# Side-chain replacements in a minibinder against a DUF2922 protein

The target is a DUF2922 domain-containing protein from Lactobacillaceae. Its binding site combines exposed strand edges, one face of a helix and the neighboring loops. All structures and binding effects described here are computed predictions; none comes from measurement.

Target sequence: MKTLNLTFKGSLGKKHLLKLSYASENLSAETVRQAMDQLSTLNAFTNKDGENIYATPVSAKYVDTVSTVLFNDEKPAA

Starting binder, 90 residues: DIFPFAGGRLPAELVLKDFYFYIYLDKNGNFIFAYRLKTSSEIVKLSDEEAVNFLKSRGYYLKGESKKEKIKYLKRLARIIEENEIKPNQ

Predicted structure:
């Protein structure tokens, strides 16, 4: 499954991930940066420490995960 | 792969300690919120108010002085994701 992973630096310096599972596969860096700038401007969330978790865009990348099944004893659905 | 909402798209997934939080846009343009515990395959839908309360209980505080305002912030976040063409590949 291919995801678009947006990494932000929070206002207290911690990194926070926003993962998008159904993003288009060929978004330009410009489009993604504009989205991240909008998200950081909205700044919708704080955490328990008072940190603004999406304060500063850091990186964006597509991540594709491939699983190879070695065995699976799970029964089929009824 | 397992979608409870036919024709839905635009999932934002917040990666949290014990669960995933999902934001879906259904075919009628309504945002639907849900969560799934990392130990479970069950996706649990949340009303707007339930979503705000659930996120708060897990350490995610939406801005706004009222639950109505907090829901507006959550939906604005979802709209930013949708408006920047984050959509299924065609």
């Amino acid at each position: 499954m291919k995801t678009l992973n947006l990494t932000f630096k929070g206002s207290l310096g911690k990194k926070h991930l926003l993962k998008l599972s159904y993003a288009s596969e060929n978004l330009s860096a410009e489009t993604v940066r504009q989205a991240m700038d909008q998200l950081s401007t909205l700044n919708a969330f704080t955490n328990k420490d008072g940190e603004n978790i999406y304060a500063t865009p850091v990186s964006a990348k597509y991540v594709d995960t491939v699983s190879t099944v070695l065995f699976n004893d799970e029964k089929p659905a009824a | 792969d397992i979608f409870p909402f036919a024709g839905g798209r635009l999932p934002a997934e917040l990666v949290l300690k014990d669960f995933y939080f999902y934001i879906y846009l259904d075919k009628n343009g309504n945002f639907i919120f849900a969560y799934r515990l990392k130990t479970s395959s069950e996706i649990v839908k949340l009303s707007d108010e339930e979503a705000v309360n659930f996120l708060k209980s897990r350490g995610y505080y939406l801005k706004g002085e009222s639950k109505k305002e907090k829901i507006k912030y959550l939906k604005r976040l979802a709209r930013i994701i949708e408006e920047n063409e984050i959509k299924p590949n065609q």

Each design makes a replacement in the incumbent, the best binder so far, and is compared with it. Target residues are always labelled as such; all others belong to the binder.

## Design 1: F3Y

Problem: What does adding a hydroxyl to F3, in the N-terminal loop, do?

Solution: F3Y leaves predicted affinity about the same. Phenylalanine has no stable partner, whereas tyrosine hydrogen-bonds to target Y22. That bond may merely replace one to water. The starting binder remains the incumbent.

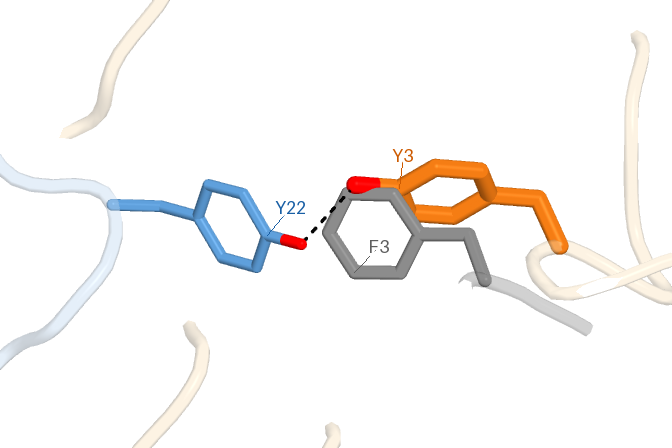
F3Y beside target Y22, with the old side chain gray, the new one orange and the target residue blue. These views use one predicted model apiece and draw its polar contacts as dashes; only those that persist from model to model count as bonds in the text.

## Design 2: I81K

Problem: How does lysine fare in place of I81 in helix 2?

Solution: Predicted affinity falls sharply with I81K. Isoleucine rests against target L20, while the lysine variant cannot be placed reliably on the target. Its contacts are therefore unknown, but burying a charge beside leucine is a likely cost. I81 stays.

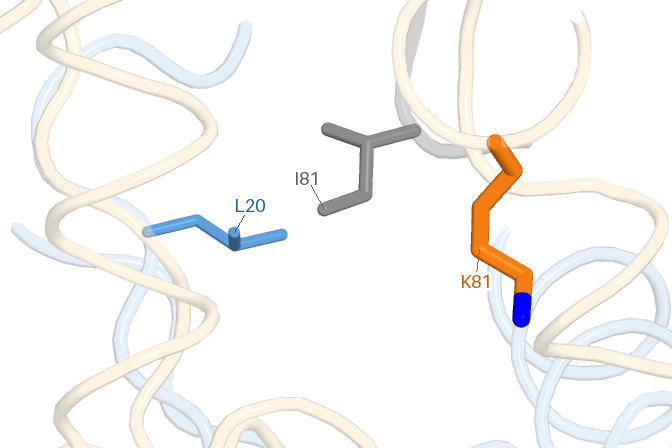
I81K near target L20, with the variant laid onto the earlier design's pose.

## Design 3: I80Y

Problem: What follows when neighboring I80 becomes tyrosine?

Solution: I80Y is predicted to be harmful. Isoleucine lies against target Q38, L39 and L42; tyrosine keeps the leucines but loses the glutamine. Some contacts form elsewhere, yet I81 parts from target L20, and Y61 stops nestling against target T46. The bulky ring may shift how the helix sits. I80 stays.

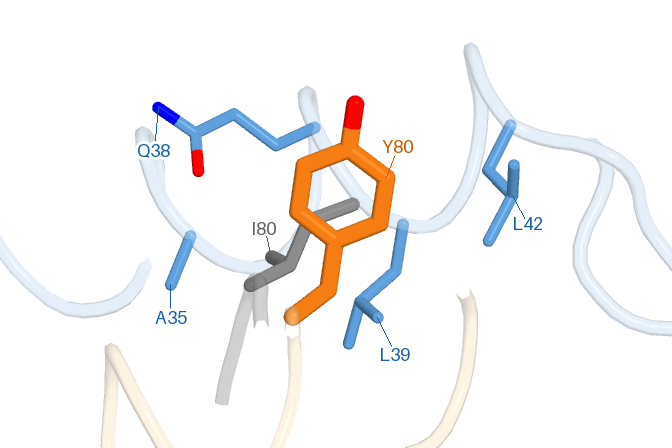
I80Y with target A35, Q38, L39 and L42.

## Design 4: N89Y

Problem: Does tyrosine in place of N89, near the C-terminus, matter?

Solution: N89Y is predicted to be harmless, with no gain. Neither side chain makes lasting contact with the target, so the added aromatic surface apparently goes unused. The incumbent stands.

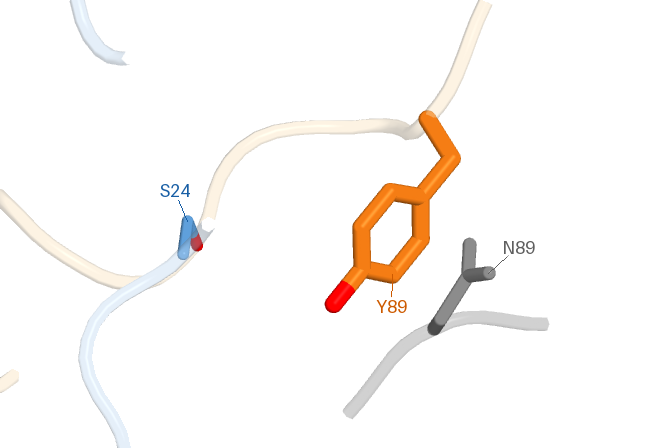
N89Y and target S24, with the old binder laid onto the new pose.

## Design 5: K63R

Problem: How does arginine compare with K63, in the loop after strand 4?

Solution: Predicted affinity holds level with K63R. Both residues pair their backbone with that of target A44, while another hydrogen bond moves from the backbone of target N43 to that of target L42. With the charge also preserved, this looks like an even trade. K63 stays.

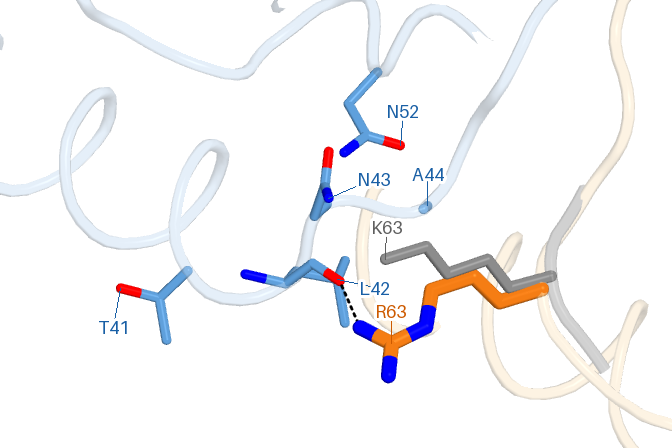
K63R among target T41, L42, N43, A44 and N52.

## Design 6: I86W

Problem: What does tryptophan do in place of I86, just past helix 2?

Solution: I86W makes little difference to predicted binding. Isoleucine has no consistent target contact here, and tryptophan only grazes target S24, suggesting that the large ring finds no pocket. It is not carried forward.

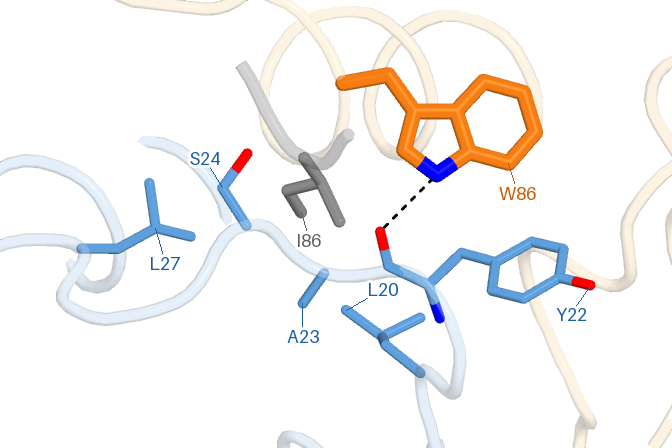
I86W with target L20, Y22, A23, S24 and L27.

## Design 7: P11I

Problem: What happens when P11, in strand 1, becomes isoleucine?

Solution: Predicted affinity rises with P11I. Proline only brushes target S21; isoleucine forms a backbone hydrogen bond with it and leans against target Y22. Nearby, R9 gains contact with target Y22 and L10 with target S21. L14 also reaches target Y54, though Y61, K63 and Y73 lose some contact.

Proline lacks a backbone NH and fits poorly in strands, so removing it plausibly helps this segment lie along the target. The P11I design becomes the incumbent.

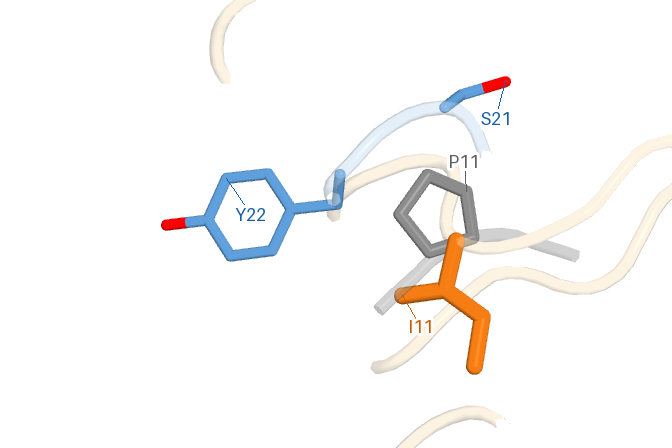
P11I beside target S21 and Y22.

## Design 8: L77F

Problem: How does the binder respond to phenylalanine in place of L77 in helix 2?

Solution: L77F is predicted to be helpful. In the incumbent, leucine touches target F45 and Y54. Phenylalanine keeps both and extends to target L18, L39, L42 and A44. I81 also gains target L39, while L55 and Y60 draw away from target F45.

The ring seems to fill a hydrophobic hollow between the target's helix and strands more completely than leucine does. L77F joins P11I in the incumbent.

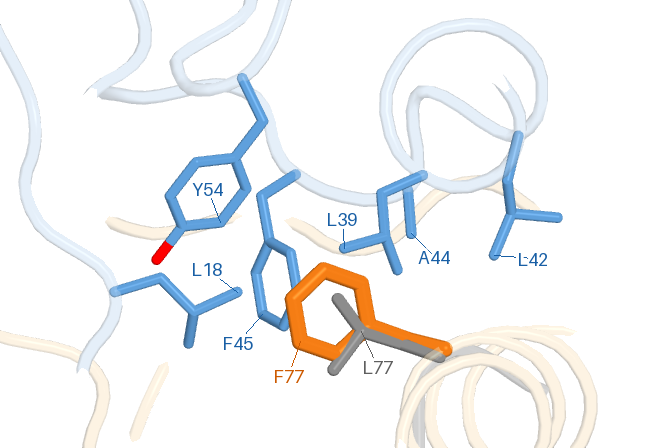
L77F among target L18, L39, L42, A44, F45 and Y54.

## Design 9: P4H

Problem: What comes of exchanging another proline, P4 in the N-terminal loop, for histidine?

Solution: P4H is predicted to be neutral. Neither residue settles against the target, although F3 now touches target S21. Unlike position 11, this position appears to have no partner for a freed backbone. P4 stays.

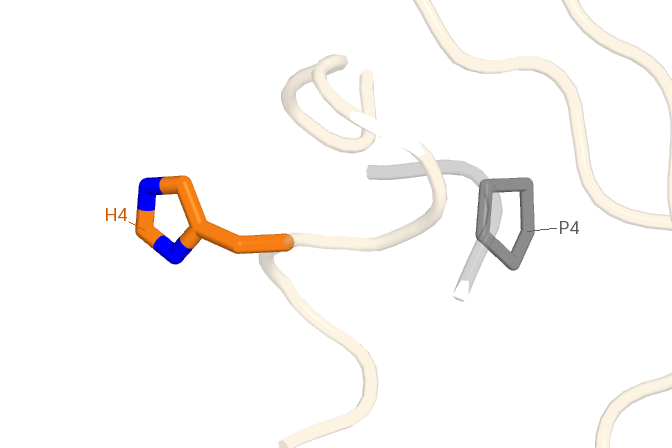
P4H, with the old binder laid onto the new pose and no target residue close enough to draw.

## Design 10: L55W

Problem: How does tryptophan fare in place of L55 in helix 1?

Solution: With L55W, predicted affinity falls. Leucine only skims target F45, whereas tryptophan sits against it, so the contacts do not explain the loss. Crowding within the binder is one possibility. L55 stays.

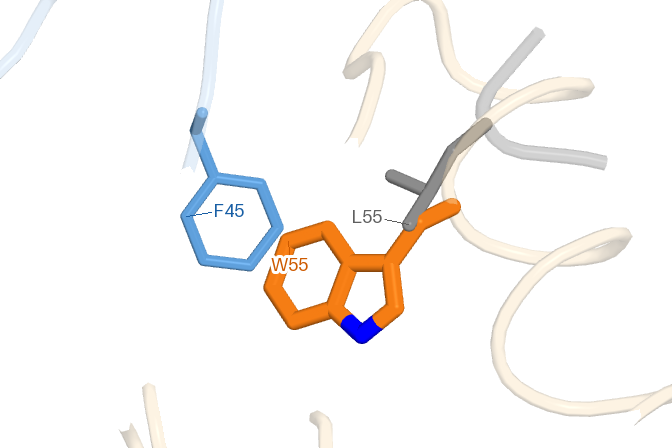
L55W beside target F45.

## Design 11: N84A

Problem: What is the effect of trimming N84, late in helix 2, to alanine?

Solution: N84A is predicted to be harmless but no better. Asparagine rests on target A35; alanine makes only glancing contact with target L27 and A35. Meanwhile E85 gains hydrogen bonds to the backbone of target S21, Y22 and A23. The asparagine seems dispensable, but the incumbent is unchanged.

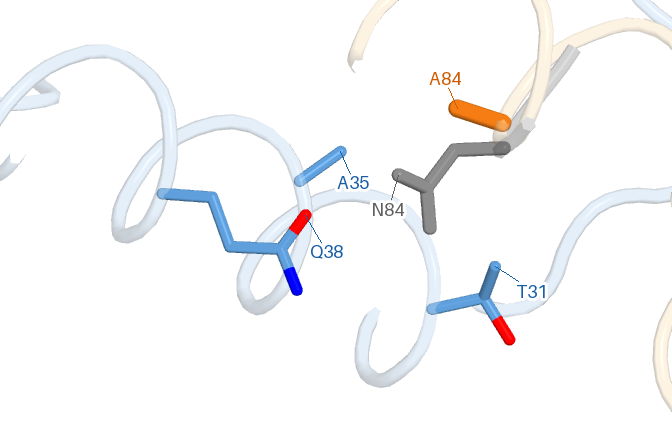
N84A with target T31, A35 and Q38.

## Design 12: I11M

Problem: How does unbranched methionine compare with I11 in strand 1?

Solution: Predicted affinity scarcely moves with I11M. In the current incumbent's model, isoleucine only lightly touches target K19 through Y22; methionine makes a backbone hydrogen bond with target S21. The tie suggests that being free of proline matters more here than the exact side chain. I11 stays.

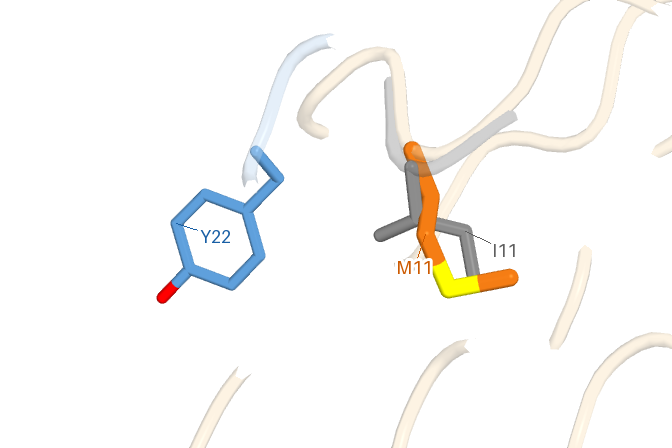
I11M beside target Y22.

## Design 13: L62V

Problem: What does shortening L62 to valine do in strand 4?

Solution: L62V leaves expected binding much as it was. Leucine contacts target A44 and F45, and valine keeps only the latter. The contact with the aromatic ring may be the one that counts, and valine suits a strand. The incumbent retains L62.

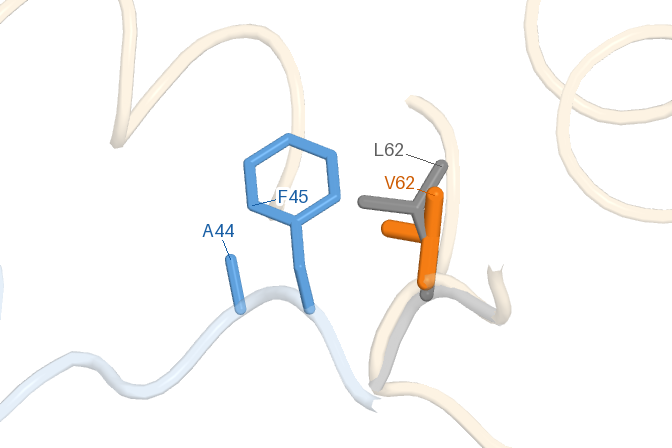
L62V with target A44 and F45.

## Design 14: L14I

Problem: What happens when L14, in strand 1, becomes its isomer isoleucine?

Solution: L14I is predicted to be harmful. Leucine spans target L18, F45 and Y54, but isoleucine reaches only target L18. V15 also loses its backbone hydrogen bond with target L17, L74 parts from target F45, and I81 from target L39.

Branching closer to the backbone probably withdraws bulk from the target's aromatic rings and unsettles the surrounding fit. L14 stays.

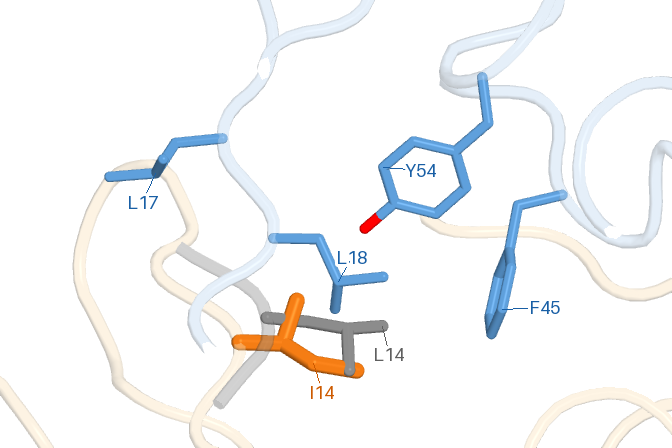
L14I among target L17, L18, F45 and Y54.

## Design 15: E85L

Problem: What follows when E85, at the end of helix 2, becomes leucine?

Solution: E85L raises predicted affinity. Glutamate lies against target L20 and A23 and pairs its backbone with target S24. Leucine keeps that pairing and touches target L20, L27, V32 and A35. K87 gains contact with target A23 and hydrogen-bonds through its backbone to target Y22 and S24, although L10 loses target S21 and F77 loses target L18.

This nonpolar patch likely suits leucine better than a carboxylate, which is costly to strip of water. E85L enters the incumbent.

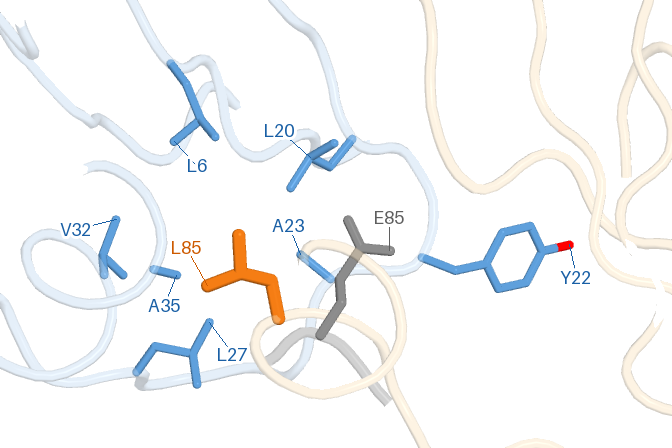
E85L with nearby target residues, including L20, L27, V32 and A35.

## Design 16: K63P

Problem: How does the loop after strand 4 respond to proline in place of K63?

Solution: K63P is predicted to be harmless, without benefit. Proline still touches target A44 but gives up lysine's hydrogen bonds to the backbone of target L42 and A44. A stiffer loop, or the renewed contact between L55 and target F45, may compensate. K63 stays.

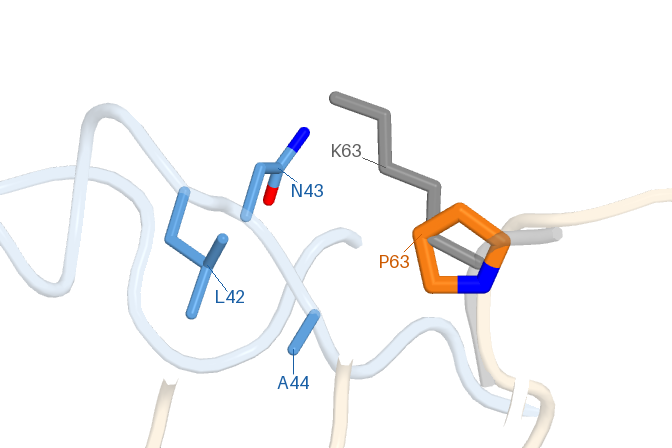
K63P beside target L42, N43 and A44.

## Design 17: N84A

Problem: How does alanine at position 84 fare now that its neighbor is L85?

Solution: N84A again leaves predicted affinity about level. Asparagine's contact with target A35 gives way to faint touches on target L27, T31 and A35. A tie beside either E85 or L85 suggests that this side chain contributes little. N84 stays.

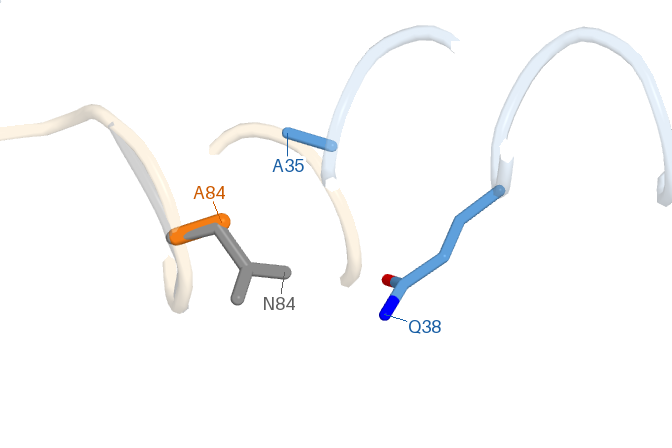
N84A with target A35 and Q38.

## P11I + L77F + E85L

The best design overall carries P11I + L77F + E85L. Its predicted binding is far better than that of the starting binder, and its interface is modelled with confidence.

Final sequence: DIFPFAGGRLIAELVLKDFYFYIYLDKNGNFIFAYRLKTSSEIVKLSDEEAVNFLKSRGYYLKGESKKEKIKYLKRFARIIEENLIKPNQ

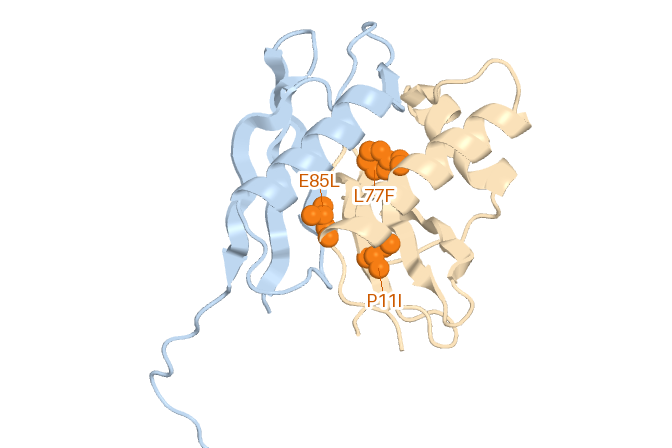
The whole final complex, with the target pale blue, the binder pale orange and the side chains of P11I + L77F + E85L as orange spheres.

## What this target wants from a binder

The predictions favor a hydrophobic helix face flanked by backbone pairing. On one side, E13 and V15 pair with target K19 and L17, and K87 with target Y22. On the other, G59, Y61 and K63 pair with target K48, T46 and A44.

Between these edges, the models favor phenylalanine at 77 and leucine at 14, both against target F45 and Y54. Isoleucine suits position 80, along the target's helix, and position 81, against target L18, L20 and L39. Leucine at 85 covers the patch around target L27 and V32. Position 11 does about equally well with isoleucine or methionine, and the replacements tried at 3, 4, 62, 63, 84, 86 and 89 change little.

The predictions argue against proline at 11, lysine at 81, glutamate at 85, isoleucine at 14, tryptophan at 55 and tyrosine at 80. Added nonpolar bulk appears to pay only where its shape matches the space available.